# Mutating a minibinder against a Mycena RlpA-like protein

The target was an RlpA-like double-psi beta-barrel domain-containing protein from the fungus Mycena, possibly represented here by a single domain.

Target sequence: MQFTKPIASLAAFVAAASAVTDQASIFTPGGLPGRCGRDIQNSDLAVALSPTNYANGAHCGQVIVFQHNGLSVAASVEDECVACSGNGVDLTSGAFQVLAPLSDGIISVTYTL

Starting 66-residue minibinder: QKFDYKEIYSMKEEDRKKLAKEYEELLDKGELDEKELQYAARVAQFTEGGDELKERLQKRLAKVRQ

The target's site included a strand bearing Ser25, Ile26 and Phe27, with Thr28 just beyond it. Target Leu32, Pro33, Val82 and Ile106 offered nonpolar surface, while Arg35, Asp79, Glu80 and Asp90 supplied charges. The binder faced this site with helices 1, 3 and 4.

All structures and binding effects here were model predictions, so experiments might show something different. Each trial was compared with the parent, the best design up to that point.

## Trial 1: R42K and A62V

Due to R42K and A62V, the predicted interaction was reinforced. In binder helix 3, Lys42 kept arginine's salt bridge with target Asp90 and hydrogen bond to the Ile26 backbone, but lost Ser25 and Phe27. In helix 4, the larger Val62 reached target Leu32 as well as Pro33, plausibly burying more nonpolar surface. Neither mutation was tested alone, and both were carried forward.

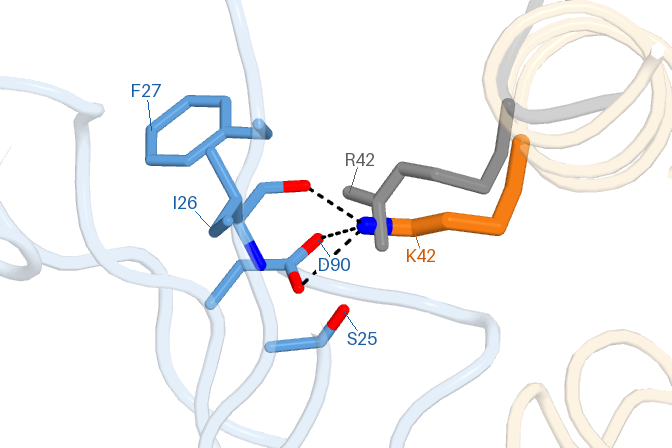
R42K near target Ser25, Ile26, Phe27 and Asp90, with the old side chain gray, the new one orange and target residues blue. Each close-up shows one of several predicted models, with close polar atoms joined by dashes; a bond that most other predictions lack is treated as absent in the text.

## Trial 2: K6H and K42D

Once K6H and K42D were introduced, the binder was predicted to bind far more loosely. In helix 1, His6 only grazed target Gln23, where lysine had packed. Binder Asp42 replaced the salt bridge to target Asp90 with two neighbouring negative charges, making repulsion the likelier cause. The parent was retained.

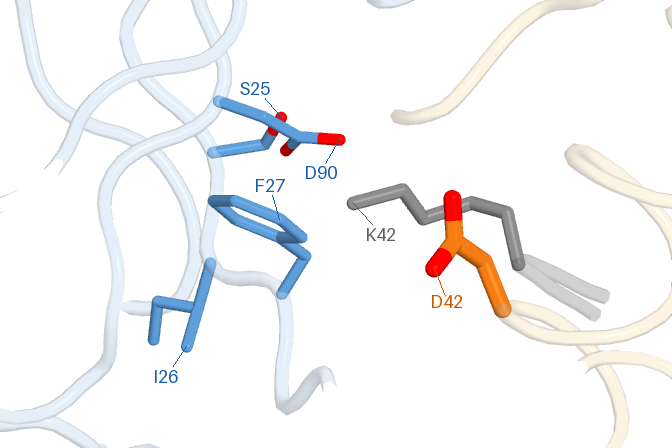
K42D beside target Ser25, Ile26, Phe27 and Asp90.

## Trial 3: Y5V

The Y5V variant, modelled with the target, was seemingly a stronger binder. Tyr5 in helix 1 had rested against target Ser25, Cys81, Ala83 and Cys84. Valine kept the last two and formed a backbone-to-backbone hydrogen bond with Ala83, perhaps because a smaller side chain allowed a closer approach. Although binder Gln38 lost hydrogen bonds, Y5V joined the parent.

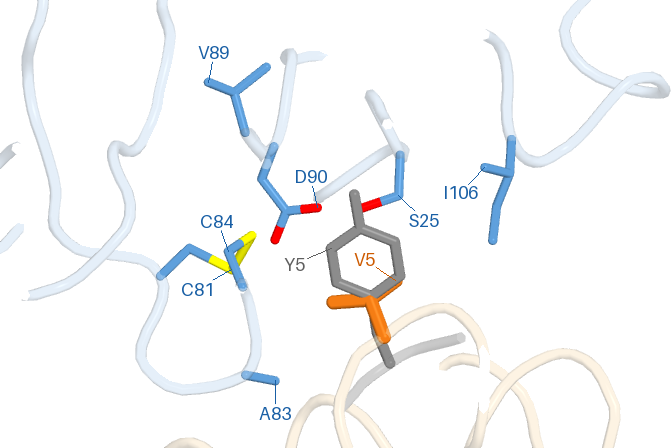
Y5V among target Ser25, Cys81, Ala83, Cys84 and Ile106.

## Trial 4: Q45F and K54L

Q45F with K54L was a probable improvement in the model. In binder helix 3, Phe45 traded glutamine's hydrogen bond to the target Ile26 backbone for packing against Ile26 and Thr28. In helix 4, Leu54 gave up lysine's hydrogen bonds to target Thr28 and hardly reached it. Burying the ring may have outweighed these polar losses, though binder Tyr9 also gained hydrogen bonds and Val5 lost its backbone bond. Both mutations were kept.

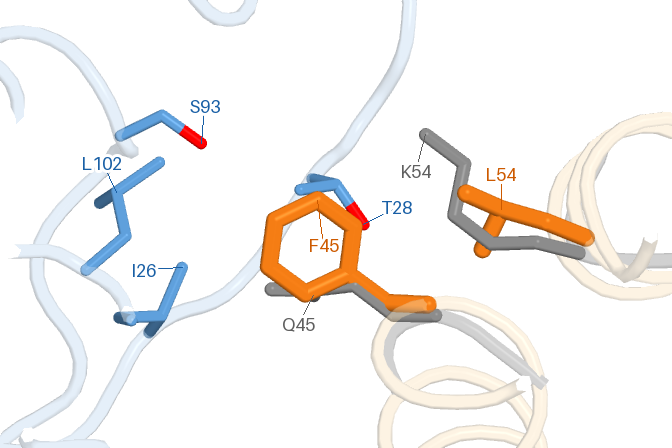
Q45F and K54L near target Ile26 and Thr28, with the old binder laid onto the new pose.

## Trial 5: F45M

F45M weakened predicted binding to the target. Binder Met45 still lay against target Ile26 and Thr28, so the contacts alone did not explain the loss. A flexible chain may have covered this patch less well than a rigid ring. Phe45 stayed.

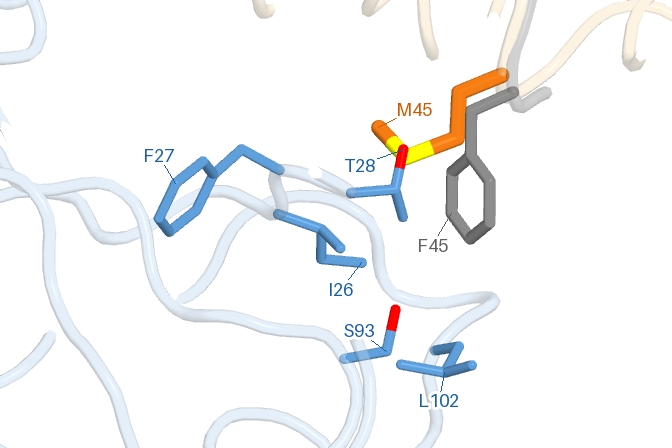
F45M with target Ile26, Phe27, Thr28, Ser93 and Leu102.

## Trial 6: L54K and R65L

Due to L54K and R65L, the computed interaction was severely undermined. In the parent, Arg65 of helix 4 had paired with target Asp79 and hydrogen-bonded to the Glu80 backbone. Leucine can do neither, which suggested a cause, but the variant had no reliable pose in which to inspect either mutation. Both were dropped.

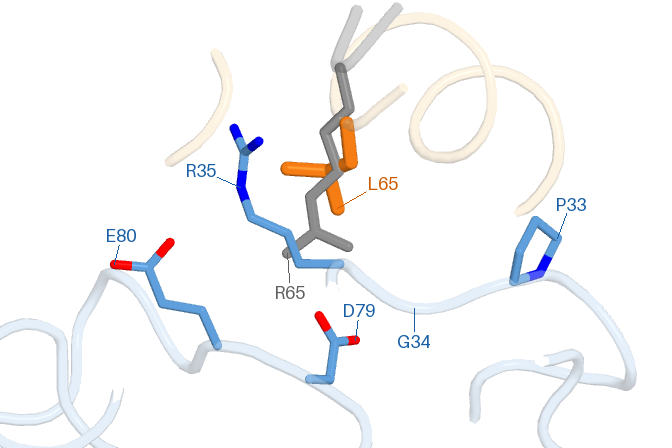
R65L near target Arg35, Asp79 and Glu80, with the variant laid onto the parent's pose.

## Trial 7: Q38V and R65F

With Q38V and R65F in place, the binder was expected to hold the target much more loosely. Gln38 in helix 3 had hydrogen-bonded to the backbone of target Glu80 and Val82, whereas valine found no lasting contact. Binder Phe65 lacked the salt bridge and met the target's own Val65 in a different pose. Losing both polar anchors may have dislodged the binder, and the parent stood.

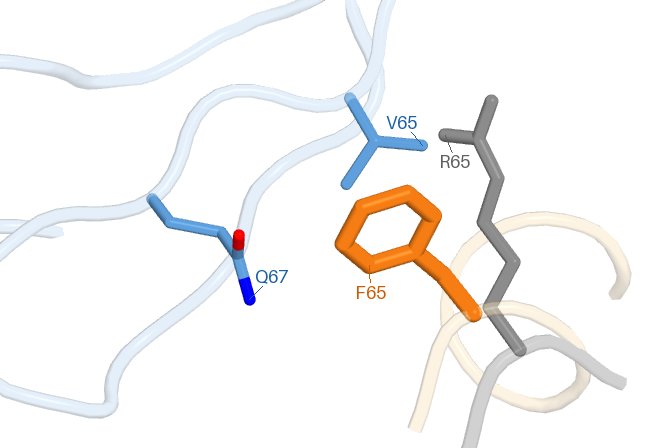
R65F near target Val65 and Gln67, with the old binder laid onto the new pose.

## Trial 8: F45Q and Q58A

The variant carrying F45Q and Q58A appeared a far weaker binder when modelled. It removed the binder's Phe45 ring and the helix 4 side chain that had hydrogen-bonded to the target Thr28 backbone. Its placement was too uncertain to describe new contacts, and neither mutation was kept.

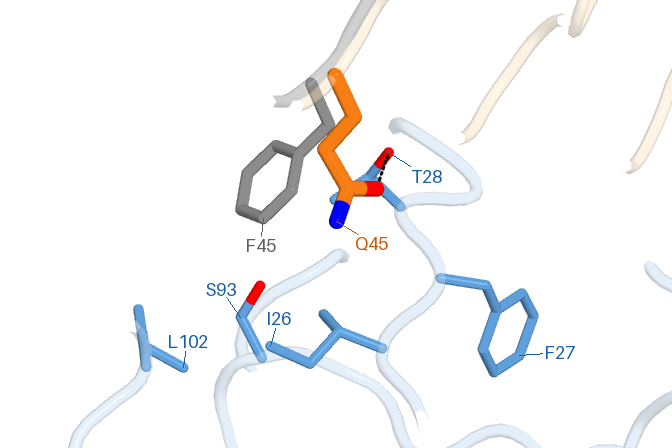
F45Q with target Ile26, Phe27, Thr28, Ser93 and Leu102.

## Trial 9: K6R

K6R was a probable wash in the predictions. Binder Arg6 leaned on target Ile106 just as lysine had, consistent with one long, positive side chain standing in for another. The parent kept Lys6.

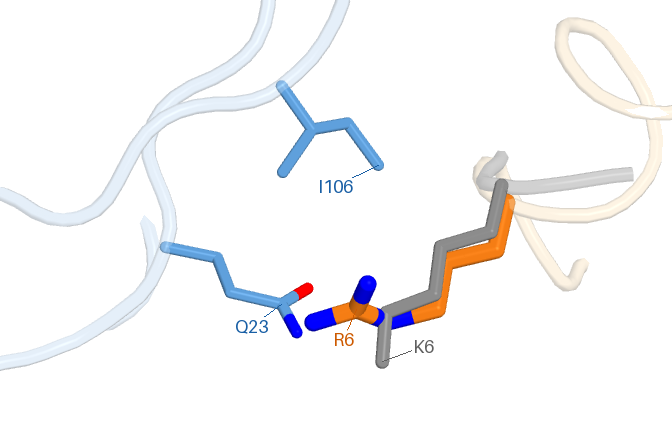
K6R beside target Gln23 and Ile106.

## Trial 10: E34W and F45T

E34W with F45T greatly weakened computed binding. In binder helix 3, Trp34 packed against target Arg35 and Val82 but could not replace glutamate's salt bridge to Arg35. The short binder Thr45 only brushed target Ile26. Either loss could have mattered, and both mutations were discarded.

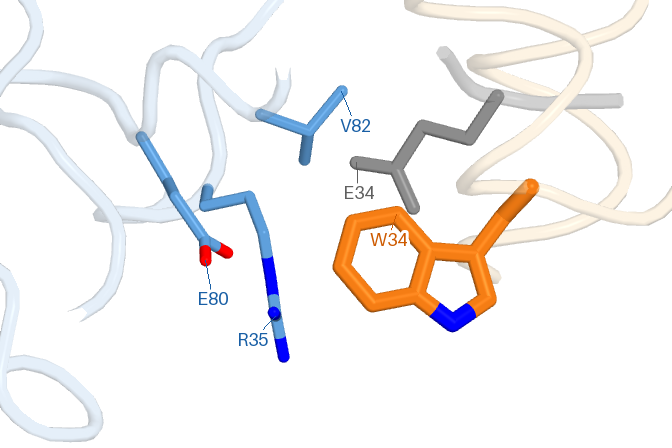
E34W beside target Arg35, Glu80 and Val82.

## Trial 11: K35I and F45M

Due to K35I and F45M, the modelled interaction was undermined. Ile35 in binder helix 3 touched target Val82 and Ala83 as lysine had, and Met45 again met target Ile26 and Thr28. The result resembled F45M alone, suggesting that K35I made little difference. The parent was unchanged.

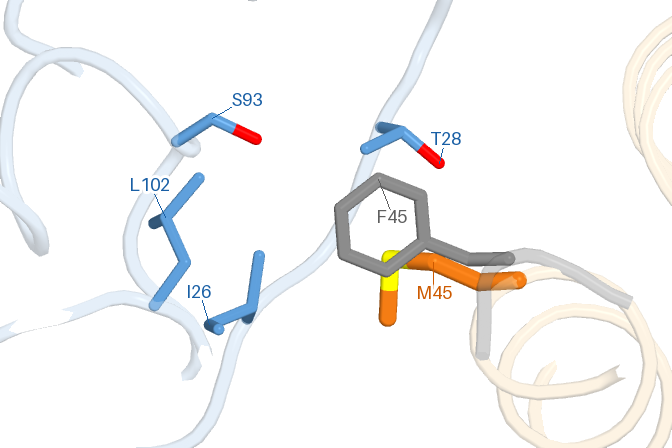
F45M with target Ile26, Thr28, Ser93 and Leu102.

## Trial 12: K42N and L54V

Once K42N and L54V were made, the predicted hold on the target was far looser. Binder Asn42 preserved the hydrogen bond to the target Ile26 backbone but, being neutral, lost the Asp90 salt bridge. Binder Val54, like leucine, scarcely met target Thr28, so the missing charge seemed the likelier cause. Neither was retained.

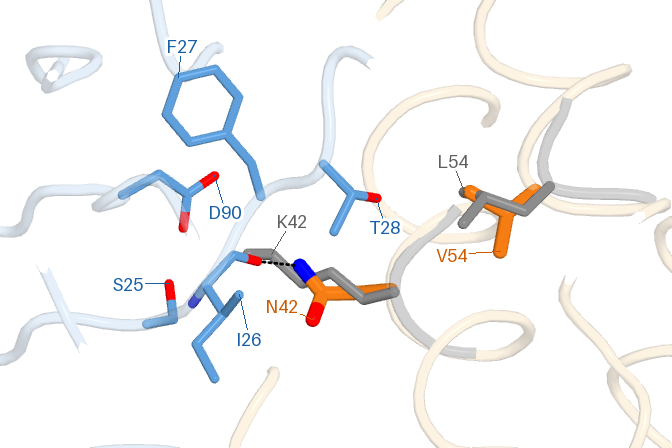
K42N and L54V near target Ser25, Ile26, Thr28 and Asp90.

## Trial 13: F45P

The F45P variant, modelled in the complex, was seemingly a weaker binder. Pro45 made no consistent contact, giving up the packing against target Ile26 and Thr28. Proline also lacks a backbone amide hydrogen and may have strained helix 3. The parent remained.

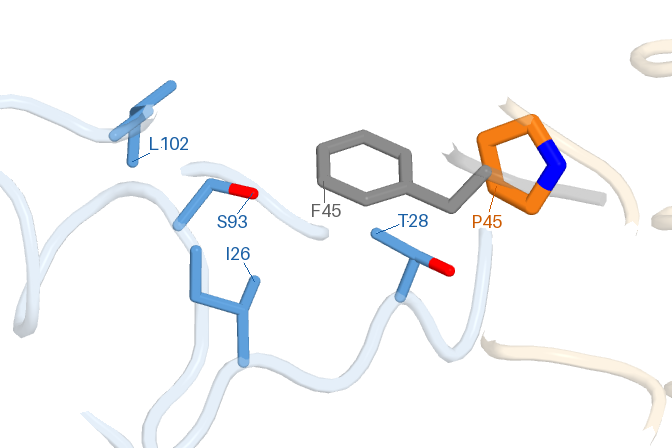
F45P with target Ile26, Thr28, Ser93 and Leu102.

## Trial 14: F45E

F45E was a probable impairment in the model, and a large one. Binder Glu45 still touched target Thr28 but no longer Ile26. A carboxylate is costly to strip of water and probably suited this uncharged patch poorly. It was set aside.

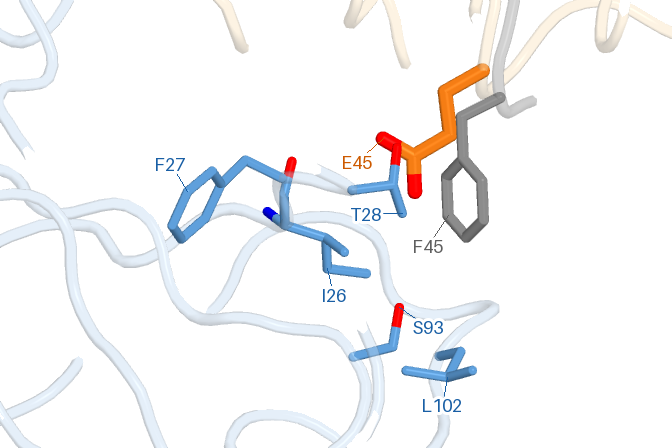
F45E with target Ile26, Phe27, Thr28, Ser93 and Leu102.

## Trial 15: F45Y

F45Y weakened predicted binding. Binder Tyr45 covered target Ile26 and Thr28 like phenylalanine, while binder Gln38 stopped packing against target Val82. The contacts gave no clear cause, though the added hydroxyl may have been awkward to accommodate. Phe45 was kept.

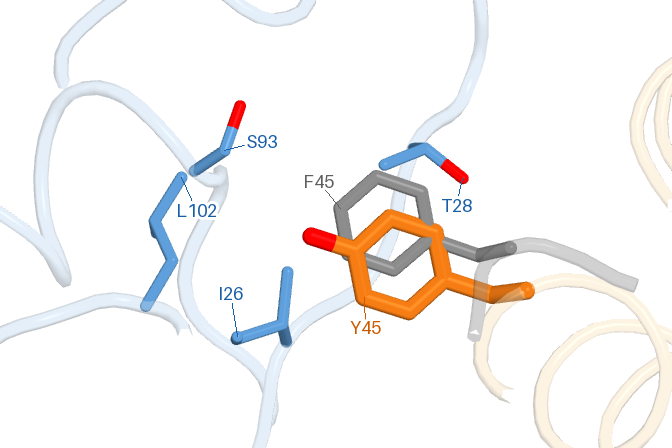
F45Y with target Ile26, Thr28, Ser93 and Leu102.

## Trial 16: Y9V and F45L

After Y9V and F45L, the computed interaction was essentially undisturbed. In binder helix 1, Val9 still touched target Gly105 but lost tyrosine's hydrogen bonds to Ser25 and the Gly105 backbone, along with its Ile106 contact. Binder Leu45 retained target Ile26 only. New contacts from binder Lys6 and Gln38 may have compensated. The parent was not replaced.

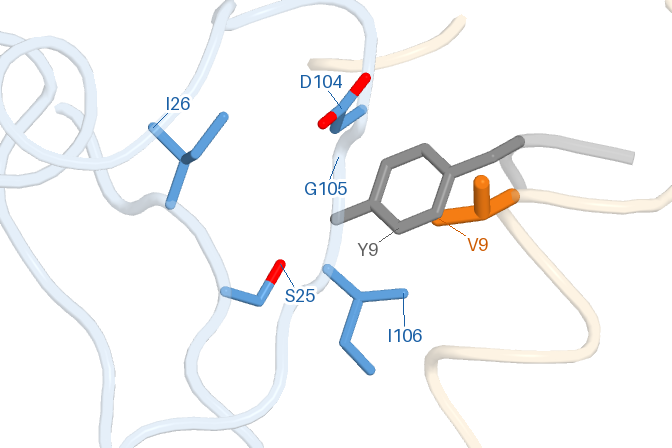
Y9V near target Ser25, Gly105 and Ile106.

## Trial 17: E34R and Q58R

Once it carried E34R and Q58R, the binder was predicted to bind much more loosely. Binder Arg34 faced target Arg35 with a like charge where a salt bridge had been. Binder Arg58 added contacts with target Thr28 and Leu32, but the pose shifted, and repulsion plausibly outweighed those gains. Both mutations were dropped.

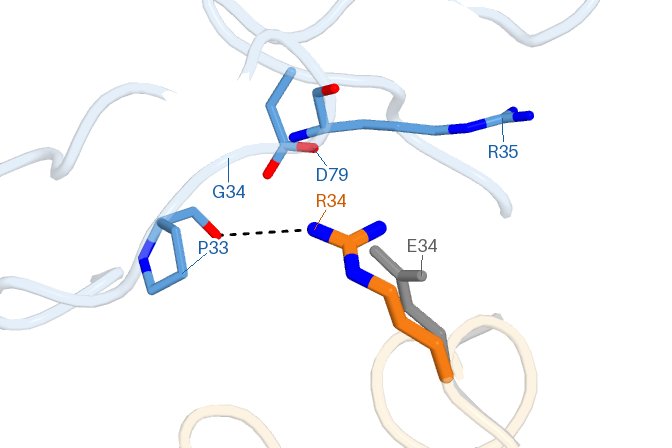
E34R near target Pro33, Gly34, Arg35 and Asp79, with the old binder laid onto the new pose.

## Trial 18: F3M and K42R

The modelled variant with F3M and K42R was seemingly a far weaker binder. Binder position 3, in a loop, had no stable target contact before or after. Binder Arg42 kept the bridge to target Asp90 but hydrogen-bonded to Ser25 instead of the Ile26 backbone. That exchange hardly explained so large a loss, and F3M may have acted through the binder's own fold. The parent stood.

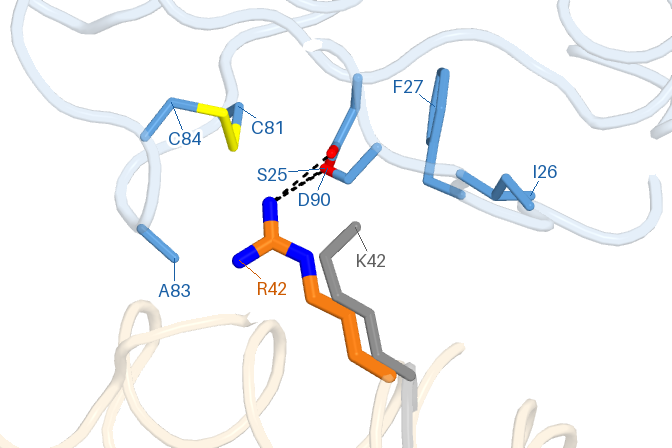
K42R near target Ser25, Ile26, Phe27 and Asp90.

## Trial 19: K6S

K6S was computed to be a probable wash. Binder Ser6 only skimmed target Ile106, suggesting that lysine's packing there had contributed little. Lys6 stayed.

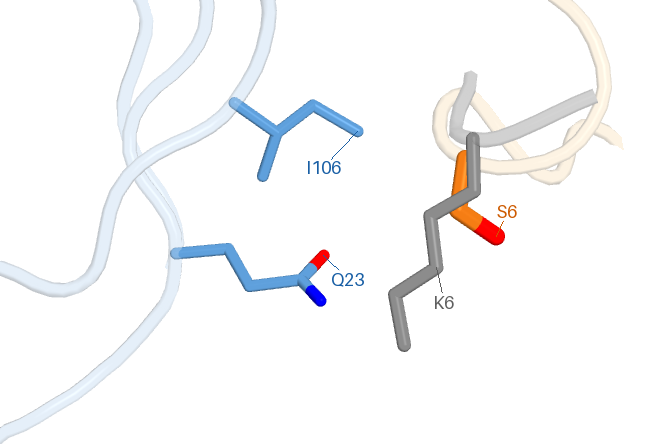
K6S beside target Gln23 and Ile106.

## The design with Y5V, R42K, Q45F, K54L and A62V

The best design overall was the parent formed in trial 4. It was predicted to bind far better than the starting design, with a confidently modelled interface.

Final sequence: QKFDVKEIYSMKEEDRKKLAKEYEELLDKGELDEKELQYAAKVAFFTEGGDELLERLQKRLVKVRQ

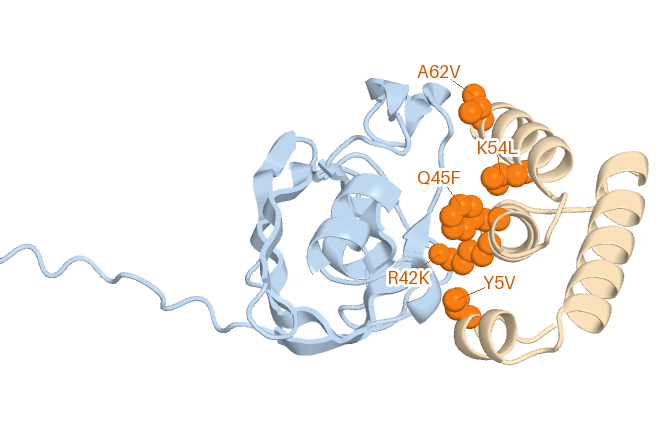
The whole final complex, with the target pale blue, the binder pale orange and side chains that differ from the start as orange spheres.

## What this target wants from a binder

The predictions favored complementary charges: binder Lys42 opposite target Asp90, binder Glu34 opposite target Arg35, and binder Arg65 opposite target Asp79. Binder Gln38 and Gln58 added hydrogen bonds to the target's backbone. Every variant that replaced one of these five fared far worse, although each carried a second mutation, so their individual importance remained an inference.

The clearest preference was for phenylalanine at binder position 45, over target Ile26 and Thr28, with binder Phe46 packing alongside. Leucine was tolerated at 45 when paired with Y9V. Valine was favored over tyrosine at binder position 5, and Val62, against target Leu32 and Pro33, was part of a favorable pair. Binder position 6 accepted arginine or serine, and the hydrogen bonds of Tyr9 appeared dispensable in the F45L variant.

The predictions argued against methionine, tyrosine, proline and especially glutamate at binder position 45, against trading salt bridges for nonpolar bulk, and against an acid facing target Asp90 or a base at binder position 34.